Computational notebook: nanobody swaps against an XRE family transcriptional regulator

The target was an XRE family transcriptional regulator from Curtobacterium; the chain used may be one domain of it.

Target sequence: MTADALDVRAELRALIERRSATLEVIAQTTGISESTLSAYLYGPGTEHQGLTALGTGLTPDESQRLAVLAAMLAAAPSVPDDDRVRGILEALTQASGLTVANIASLTGIAESDLDAFTNDPTGVSAAVKYSIATRTSFLVNAVNLATPRH
Starting nanobody (VHH): QVQLQESGGGLVQAGGSLRVSCAASGRIDINVLDAWFRQAPGKEREFLAAMQYGIWTVYGDSVRGRFTISRDYAKNSVDLQLDGLRPEDTAVYYCAALNMSSDDAGKWNGLYWGQGTQVTVSS

Modelled complex:
């Protein structure tokens, strides 16, 4: 698996240039003002990274939030769907301690279908995969919402 | 309140390997996005790797093929295996965690950083 190095500015500019998102939408999503984000992406000196000191106008947290966003957008289309769903099931069992039987009961998915998917998703119907993907994603949200954050 | 603590930094000779780990204290989302960055003196923080669910991975170009991000559920840690180290890899290595939940206003409000661990690669 090969991932290209991503310049955060270049990735976000490319999203705007190909009209996958607008500056306004990125600003609203990240909570960074449009003027601050515009200066970061298009302001003076943005073409000379690493050679001169540049004021970005971003806090360190904002800068790193944008880097993480850019990295995820670069990687997300390349992950096979079955692998994403396997990752969700693994997180539910490993991080939250739910058994496969617990997941089956909570989602209404047959335990045999969860086992079949885990063993070999190519032998599982699209309808069953859809149910697994949607219902385990909802279960992740429910567990996260129920977990105390202090 | 989530706190992240890196460990595993140190001094290593060029061509060597090192494993840095990021342990979390506090409650984090099970769908958290984990990431590693580094910062050499006088440079901006550089993205190295990100991962979600142990299988969504992306790597920065400068480390492609040499570094591997992974999650160790038994240790509750996110690790970065650093192979083929070069003197230019000398930096403070930082882990980050982004909880995917948002507050009532829909803002990102769960990005946490570690304190950093020094990696020094001698020639």
């Amino acid at each position: 698996m090969t991932a290209d190095a991503l310049d955060v500015r270049a990735e976000l500019r490319a999203l705007i240039e190909r009209r996958s998102a607008t500056l306004e939408v990125i600003a609203q999503t990240t909570g960074i003002s449009e003027s601050t984000l515009s200066a970061y992406l298009y302001g003076p000196g943005t073409e000379h990274q690493g050679l001169t000191a540049l004021g970005t106008g971003l806090t360190p947290d904002e800068s790193q939030r944008l880097a993480v966003l850019a990295a995820m957008l670069a990687a997300a289309p390349s992950v096979p769907d079955d692998d994403r769903v396997r990752g969700i099931l693994e997180a539910l069992t490993q991080a939250s301690g739910l058994t496969v039987a617990n997941i089956a009961s909570l989602t209404g998915i047959a335990e045999s279908d969860l086992d079949a998917f885990t063993n070999d998703p190519t032998g599982v119907s699209a309808a069953v995969k859809y149910s697994i993907a949607t219902r385990t994603s909802f279960l992740v949200n429910a567990v996260n919402l129920a977990t105390p954050r202090h | 309140q989530v706190q992240l603590q890196e460990s595993g930094g140190g001094l290593v000779q060029a061509g060597g390997s090192l494993r840095v780990s990021c342990a979390a204290s506090g409650r984090i989302d099970i769908n958290v996005l984990d990431a590693w960055f580094r910062q050499a003196p006088g440079k901006e923080r550089e993205f190295l790797a990100a991962m979600q669910y142990g299988i969504w991975t992306v790597y920065g170009d400068s480390v492609r093929g040499r570094f591997t991000i992974s999650r160790d559920y038994a240790k509750n840690s996110v690790d970065l295996q650093l192979d083929g180290l070069r003197p230019e890899d000398t930096a403070v290595y930082y882990c980050a965690a982004l909880n995917m939940s948002s507050d009532d206003a829909g803002k990102w409000n769960g990005l946490y950083w570690g304190q950093g661990t020094q990696v020094t690669v001698s020639s």

Residues were numbered sequentially along each chain, not by an antibody scheme. All structures and binding effects described here were computed, and none has been tested at the bench.

The site was mostly helical. One greasy patch on the target was built from Val68, Ala71, Met72, Ala75 and Val79, and another from Leu92, Ala95, Val140 and Val143. Charged target residues lay among them: Arg65, Arg84, Glu90 and Arg149. In the starting model, the binder's CDR1 placed Ile30 on the second patch and Leu33 on Val68 and Met72, while Asp29 formed a salt bridge with Arg149. CDR2 supplied Tyr53, Ile55, Trp56 and Val58. CDR3 reached Gln64 and Arg65 through Trp108 and Leu111. This starting design was the first reference.

Trial 1. The candidate carried two neighboring CDR2 swaps, Ile55Trp and Trp56Asp. The pair is likely a severe setback. In the reference, Ile55 lay against the target's Arg84 and Gly87, and Trp56 covered Met72, Val79 and Arg84. Neither replacement could be placed reliably in the model. A plausible reason is that aspartate put a charge where a large aromatic had covered greasy Met72 and Val79. The reference stayed unchanged.

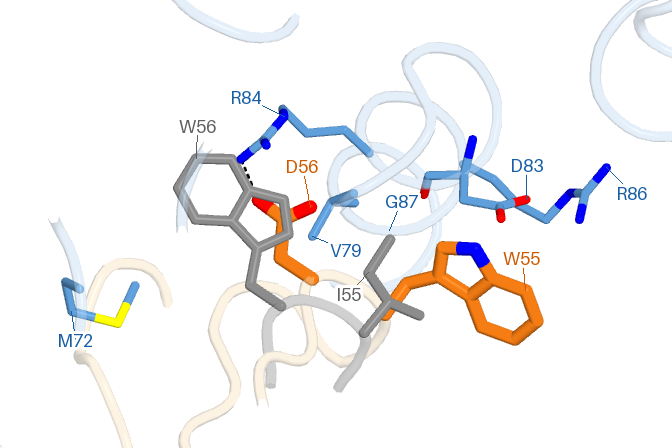
Close-up of Ile55Trp and Trp56Asp, with the old side chains gray, the new ones orange and target residues including Met72, Val79, Arg84 and Gly87 blue. Here and below, any dashes link polar atoms that lie close in one sampled model; the text counts only contacts that most of the models share.

Trial 2. This candidate combined Leu33Tyr in CDR1, Ile55Asp in CDR2 and Leu111Lys in CDR3. Checked in silico, the trio looks like a binder downgrade. Tyr33 kept the contacts with the target's Val68 and Met72, but Asp55 lost those with Arg84 and Gly87. Lys111 gave up Gln64 and Arg65 for a faint touch on Asp61. Elsewhere, binder Glu44 gained a salt bridge with Arg9, and Trp113 reached Pro60. The loss of nonpolar surface at position 55 may have outweighed these gains. The reference was kept.

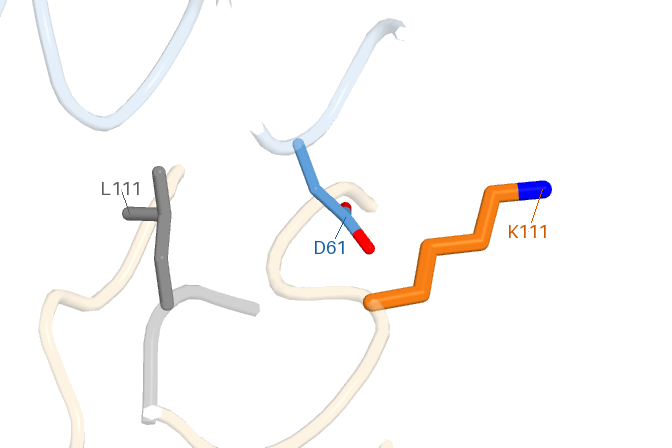
Close-up of Leu111Lys near target residue Asp61, with the old binder laid onto the new pose.

Trial 3. The swaps were Leu33Asp in CDR1 and Tyr59Asp in CDR2. This variant is predicted to be a far weaker binder than the running best. Leu33 had rested on Val68 and Met72, whereas Tyr59 had no lasting contact with the target. The model gave no trustworthy position for either aspartate. A charged group facing two greasy target residues is a likely contributor, though the swaps were not separated. Neither was carried forward.

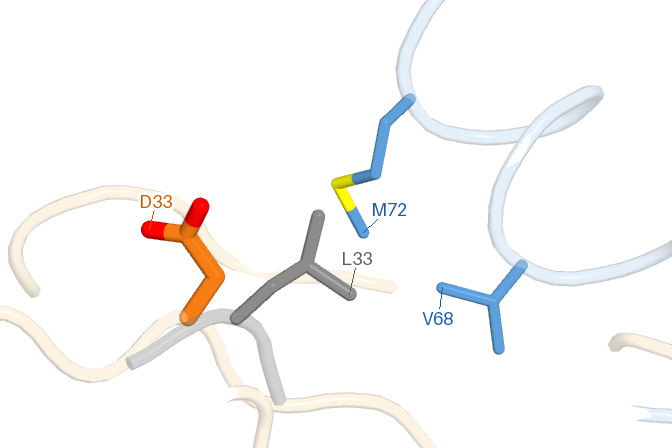
Close-up of Leu33Asp, with target residues Val68 and Met72.

Trial 4. The candidate paired Ile30Val in CDR1 with Thr57Met in CDR2. It seems that this variant binds the target much less strongly than the running best. Ile30 had filled the patch of Leu92, Ala95, Val140 and Val143, and its backbone had hydrogen-bonded to Asn144; Thr57 had made no steady contact. Both new side chains were left without a dependable placement. Valine is only slightly smaller than isoleucine and just as greasy, so the contacts do not explain so large a predicted loss. The reference stood.

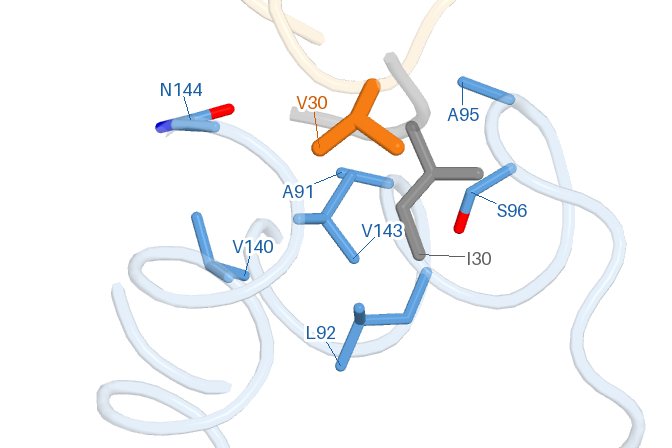
Close-up of Ile30Val, with target residues Leu92, Ala95, Val140, Val143 and Asn144 among those drawn.

Trial 5. Here the swaps were Tyr53Leu in CDR2 and Leu98Tyr in CDR3. The variant's affinity probably stays level with the running best. Tyr53 had lain across the target's Gly87, Ile88 and Ala91; Leu53 kept only Gly87. Leu98 had merely grazed Val68, and Tyr98 had no lasting contact. Binder residues Phe37, Phe47 and Val58 meanwhile gained Gln64, Ala67 and Leu6, respectively, which may have offset the smaller footprint at position 53. With no predicted gain, the reference was retained.

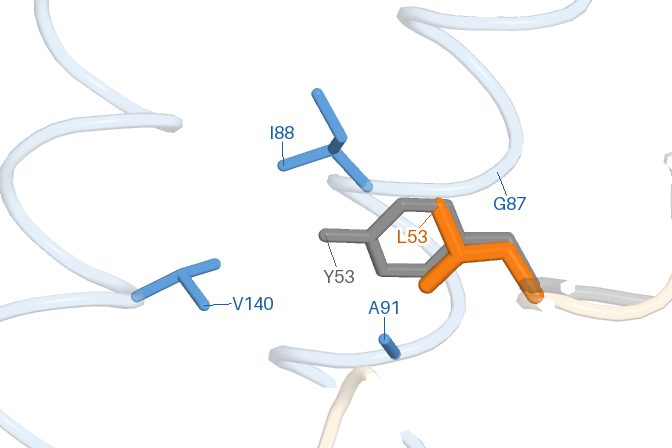
Close-up of Tyr53Leu, with target residues Gly87, Ile88, Ala91 and Val140.

Trial 6. The candidate held Leu33Ser in CDR1 and Ile55Leu in CDR2. Here's the takeaway for the pair: binding is predicted to deteriorate. The old residues had covered Val68 and Met72 from position 33, and Arg84 and Gly87 from position 55. The model was unsure where either new side chain sat. Serine is small and polar, so it probably covered the greasy pair poorly; the share due to Leu55 is unknown. The reference did not change.

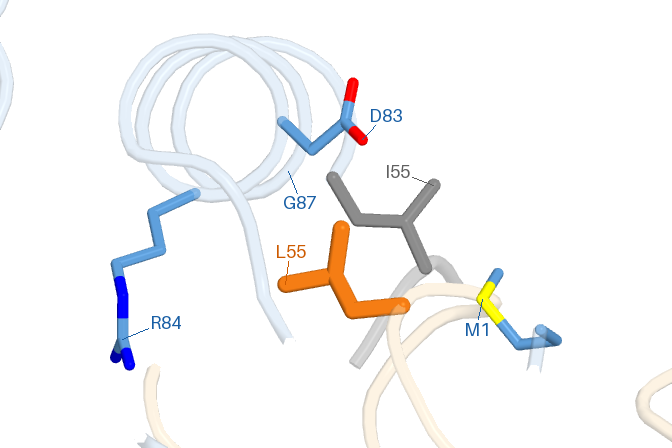
Close-up of Ile55Leu, with target residues Met1, Asp83, Arg84 and Gly87.

Trial 7. The swaps were Asp29Ile in CDR1 and Leu98Tyr in CDR3. Together they are likely an improvement. This came despite the loss of Asp29's salt bridge with the target's Arg149; Ile29 only brushed Asn144, and Tyr98 had no steady contact. The whole pose shifted, however. Binder Arg27 gained Pro148, Phe37 gained Gln64 and Arg45 gained Pro60, while Trp113 lost its hydrogen bond to Gln64. The new packing may have repaid the lost charge pair. Both swaps were carried forward, making this the new reference.

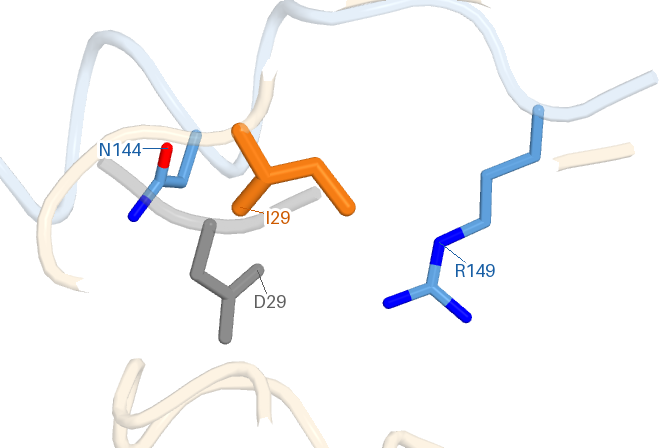
Close-up of Asp29Ile, with target residues Asn144 and Arg149.

Trial 8. Three swaps were added: Leu33Ile in CDR1, Tyr53Phe in CDR2 and Leu111Glu in CDR3. Checked in silico, the set looks like a binder upgrade. Ile33 held the same ground on Val68 and Met72, as expected for a side chain of equal size and greasiness. Phe53 still lay on Glu90 but lost tyrosine's hydrogen bond to it. Glu111 dropped a faint touch on Asp61, and Arg45 lost a backbone hydrogen bond to Ser63. The contacts therefore do not account for the predicted gain. All three swaps joined the reference.

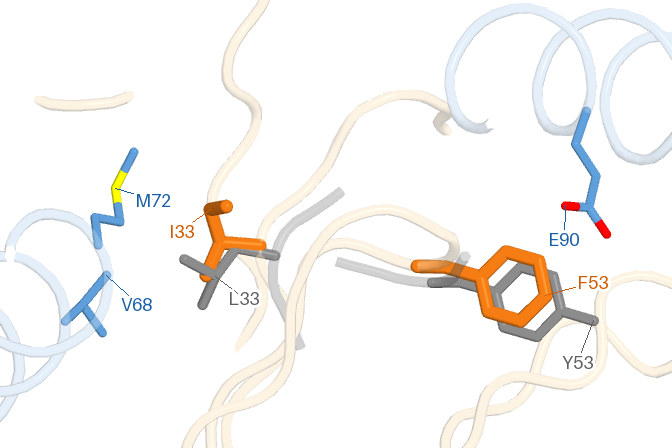
Close-up of Tyr53Phe and Leu33Ile, with target residues Val68, Met72 and Glu90.

Trial 9. Ile30Val returned, now with Ser101Asn in CDR3. This variant is predicted to be no different from the running best in binding. Val30 stayed on Ala95 and Val140, lost Val143, picked up Ala91 and Leu92, and kept its backbone hydrogen bond to Asn144. Ser101 had hydrogen-bonded to Asn141 and Asn144; Asn101 only skimmed them. Valine's similar greasy character probably let it serve here, so the heavy predicted loss in trial 4 cannot simply be blamed on valine. The reference was kept.

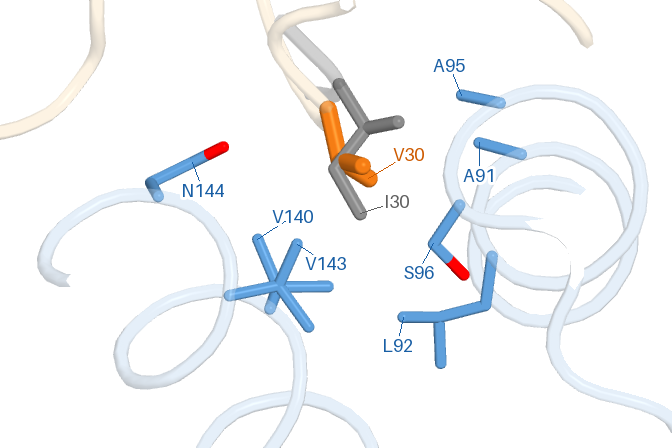
Close-up of Ile30Val, with target residues Ala91, Leu92, Ala95, Val140 and Asn144 among those drawn.

Trial 10. The candidate joined Asn31Lys in CDR1 to Ala96Pro and Ser101Leu in CDR3. It seems that this variant binds the target far less strongly than the running best, by prediction. Asn31 had touched Val140, but Lys31 held nothing steadily. Pro96 firmed up contact with Gln64, while Leu101 traded the hydrogen bonds to Asn141 and Asn144 for packing on Asn144 and Leu145. Trp113 gained a hydrogen bond to Asp61, but Arg45 lost its contacts with Gln64. Lysine's charge may have suited the greasy surroundings of Val140 poorly, though no swap was isolated. None was kept.

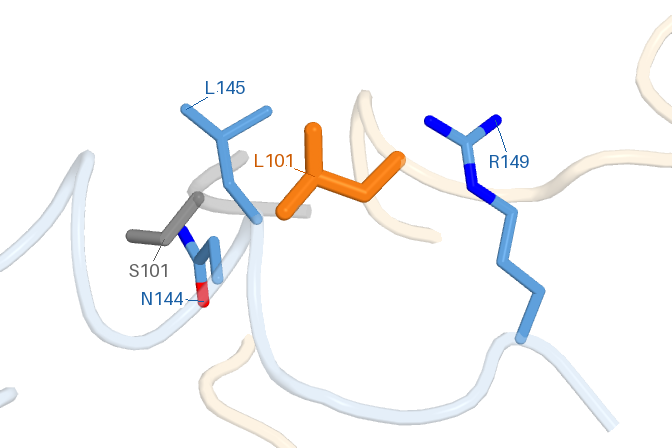
Close-up of Ser101Leu, with target residues Asn144, Leu145 and Arg149 and the old binder laid onto the new pose.

Trial 11. The swaps were Arg27Tyr in CDR1 and Ser101Gln in CDR3. The variant's affinity probably stays level with the running best. Tyr27 kept Thr147 but left Pro148. Gln101 stayed against Asn144 without serine's hydrogen bonds to Asn141 and Asn144. Phe37 also lost Ala67, and binder Asp104 lost a salt bridge with Arg149. Nearly every listed change was a loss, so the contacts do not explain why the prediction held level. The reference remained.

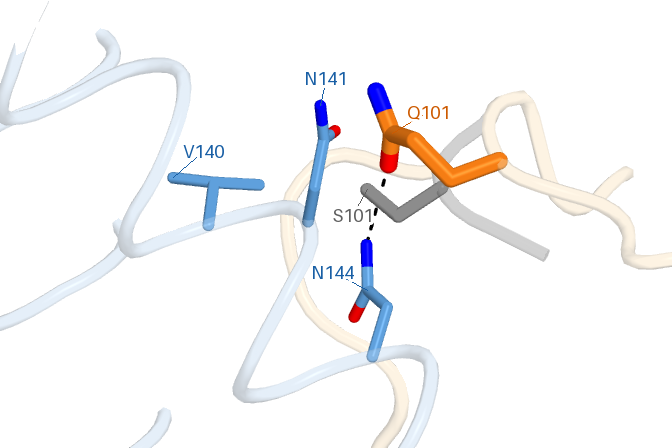
Close-up of Ser101Gln, with target residues Val140, Asn141 and Asn144.

Trial 12. This candidate carried Trp56Phe in CDR2 and Met100Trp in CDR3. Here's the takeaway for the pair: binding is expected to deteriorate. Trp56 had spanned Ala71, Met72, Ala75 and Val79; Phe56 kept Met72 and Val79, added Arg84 and lost both alanines. Trp100 made only a light touch on Met72, where Met100 had packed firmly. Ile30 also lost its backbone hydrogen bond to Asn144. Phenylalanine's smaller ring probably covered less of the patch. The reference was unchanged.

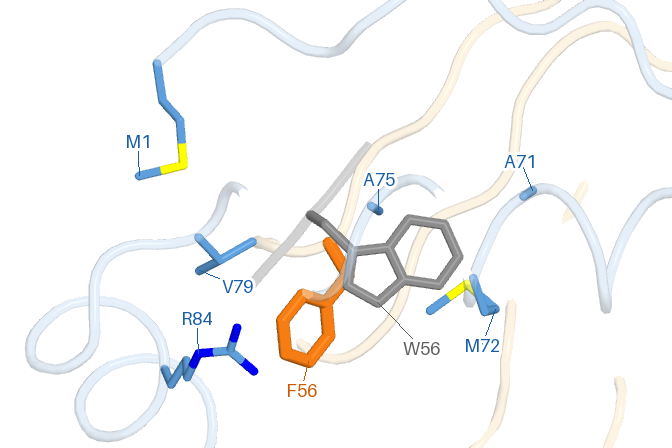
Close-up of Trp56Phe, with target residues Ala71, Met72, Ala75, Val79 and Arg84 among those drawn.

Trial 13. The swaps were Ile30Asp in CDR1, with Asn99Arg and Glu111Thr in CDR3. The trio is likely a setback. Asp30 kept Val140 and the backbone hydrogen bond to Asn144 but lost Ala95 and Val143. Arg99 packed near the target's Arg149, a residue of like charge, and Thr111 weakly met Asp61 and Arg65. Aspartate's charge in a greasy patch is one probable cost, though the swaps were not tested apart. None was carried forward.

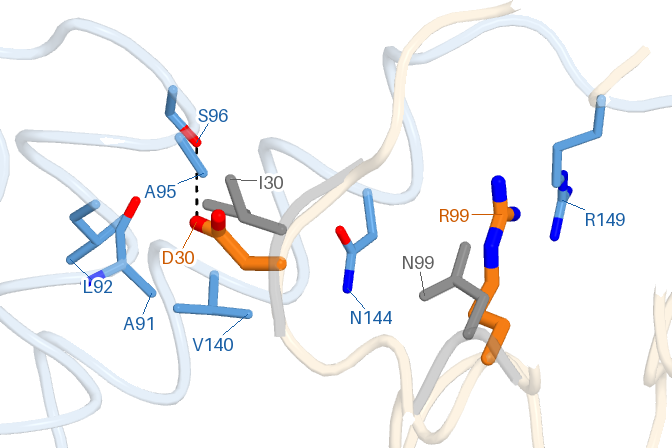
Close-up of Ile30Asp and Asn99Arg, with target residues Ala95, Val140, Asn144 and Arg149 among those drawn.

Trial 14. The candidate combined Ile28Val in CDR1 with Phe53Trp and Ile55Leu in CDR2. Checked in silico, it looks like a binder downgrade. Val28 stayed on Ala95. Trp53 kept Glu90 and added Ala91 and Gln94, while Leu55 held Val79 and Arg84 but lost Gly87. Trp108 also gained Arg65. With more contacts gained than lost, the list does not explain the predicted decline. The reference stood.

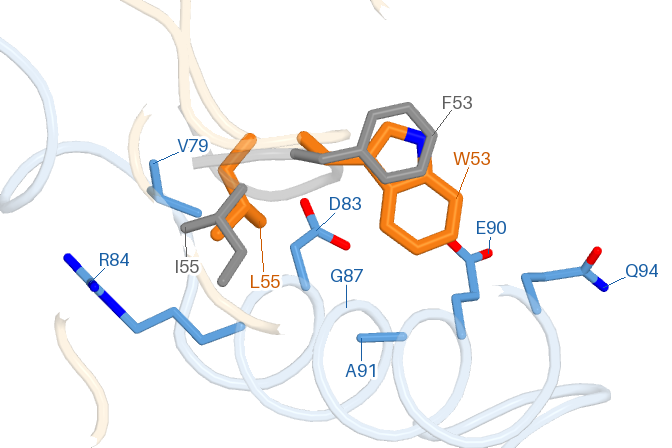
Close-up of Ile55Leu and Phe53Trp, with target residues Val79, Arg84, Gly87, Glu90, Ala91 and Gln94 among those drawn.

Trial 15. Ile30Asp came back, this time with Trp56Met in CDR2. This variant is predicted to be a weaker binder than the running best. Asp30 retained only Ala91, losing Ala95, Val140, Val143 and the backbone hydrogen bond to Asn144. Met56 kept Met72 and Val79 and gained Ala76, but lost Ala71 and Ala75. The pose moved, and Phe53 exchanged Glu90 for Gly87. A charge in the greasy patch again offers a reasonable, unisolated explanation. Both swaps were dropped.

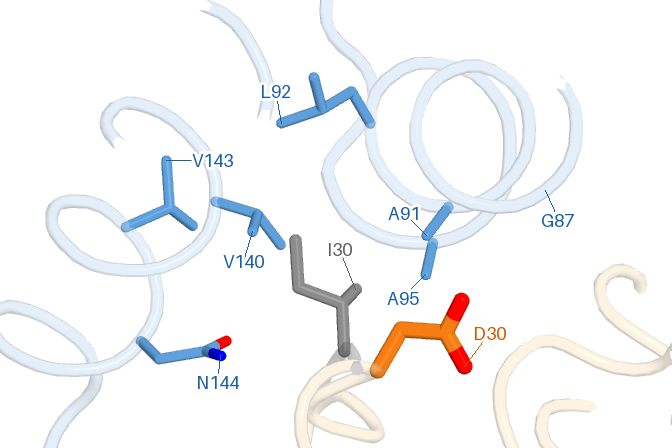
Close-up of Ile30Asp, with target residues Ala91, Leu92, Ala95, Val140, Val143 and Asn144 among those drawn.

Trial 16. The swaps were Ile28Met in CDR1, Tyr59Phe in CDR2 and Asn109Lys in CDR3. It seems that this variant binds the target about as strongly as the running best, by prediction. Met28 lost Ala95, and Lys109 only grazed Arg149. Phe59 preserved the backbone-to-backbone hydrogen bond with Leu6, which does not depend on tyrosine's hydroxyl. Phe47 gained Ala71, while Asp104 lost its salt bridge with Arg149. That mix of gain and loss may have balanced out. The reference was retained.

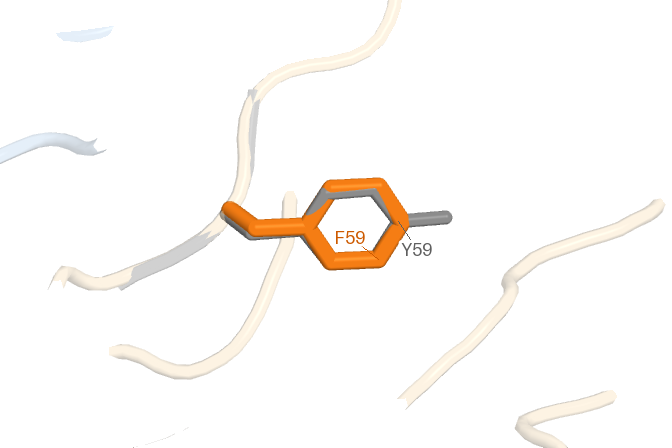
Close-up of Tyr59Phe, with no target residue close enough to be drawn.

Trial 17. The candidate paired Ile30Met in CDR1 with Phe53Lys in CDR2. The variant's affinity probably rises above the running best. Met30 kept Ala95, Val140, Val143 and the backbone hydrogen bond to Asn144, and added Ala91, Leu92 and Ser96. Lys53 replaced packing on Glu90 with a salt bridge to it. Phe47 gained Ala71, and the backbones of Ile55 and Thr57 gained hydrogen bonds with Met1 and Ala3. Methionine's longer greasy chain and lysine's opposite charge both suit their surroundings, although their shares cannot be separated. Both swaps were carried forward.

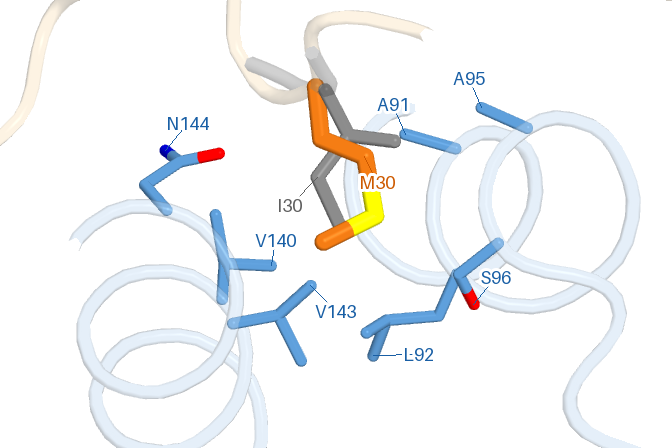
Close-up of Ile30Met, with target residues Ala91, Leu92, Ala95, Ser96, Val140, Val143 and Asn144.

The trial 17 candidate finished as the overall best. It differed from the start by Asp29Ile, Ile30Met, Leu33Ile, Tyr53Lys, Leu98Tyr and Leu111Glu, and was predicted to bind far better, with moderate confidence in the modeled interface.

Final sequence: QVQLQESGGGLVQAGGSLRVSCAASGRIIMNVIDAWFRQAPGKEREFLAAMQKGIWTVYGDSVRGRFTISRDYAKNSVDLQLDGLRPEDTAVYYCAAYNMSSDDAGKWNGEYWGQGTQVTVSS

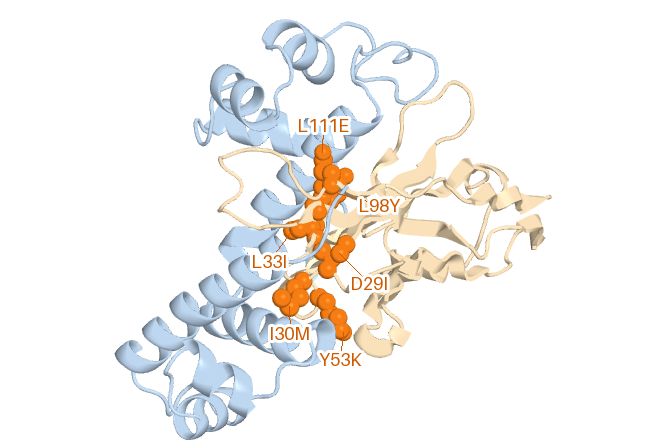
The whole final complex, with the target pale blue, the binder pale orange and the side chains that differ from the start shown as orange spheres.

What this target wants from a binder, as far as the predictions go, is greasy side chains on its two greasy patches and matched charge beside them. Position 30 favored a nonpolar residue: methionine appeared in a better candidate, valine gave mixed results, and aspartate was in a weaker one both times. Position 33 favored leucine or isoleucine over Val68 and Met72. Aspartate and serine there accompanied losses, as did tyrosine, even though it kept the contacts.

In CDR2, the predictions favored keeping Trp56, since aspartate, phenylalanine and methionine all came with losses. They also favored Ile55, where tryptophan, aspartate and leucine fared no better, though always alongside other swaps. Position 53 was more forgiving, and lysine facing Glu90 looked the most promising choice. Position 101 tolerated asparagine and glutamine in level candidates, so serine's hydrogen bonds there may not be essential.

Some lessons remain loose. Asp29Ile and Leu111Glu rode along in improved candidates without contacts that explain their value, and Leu98Tyr appeared in both a level and a better one. The clearest things to avoid are a negative charge on the greasy patches and a smaller or charged replacement for Trp56.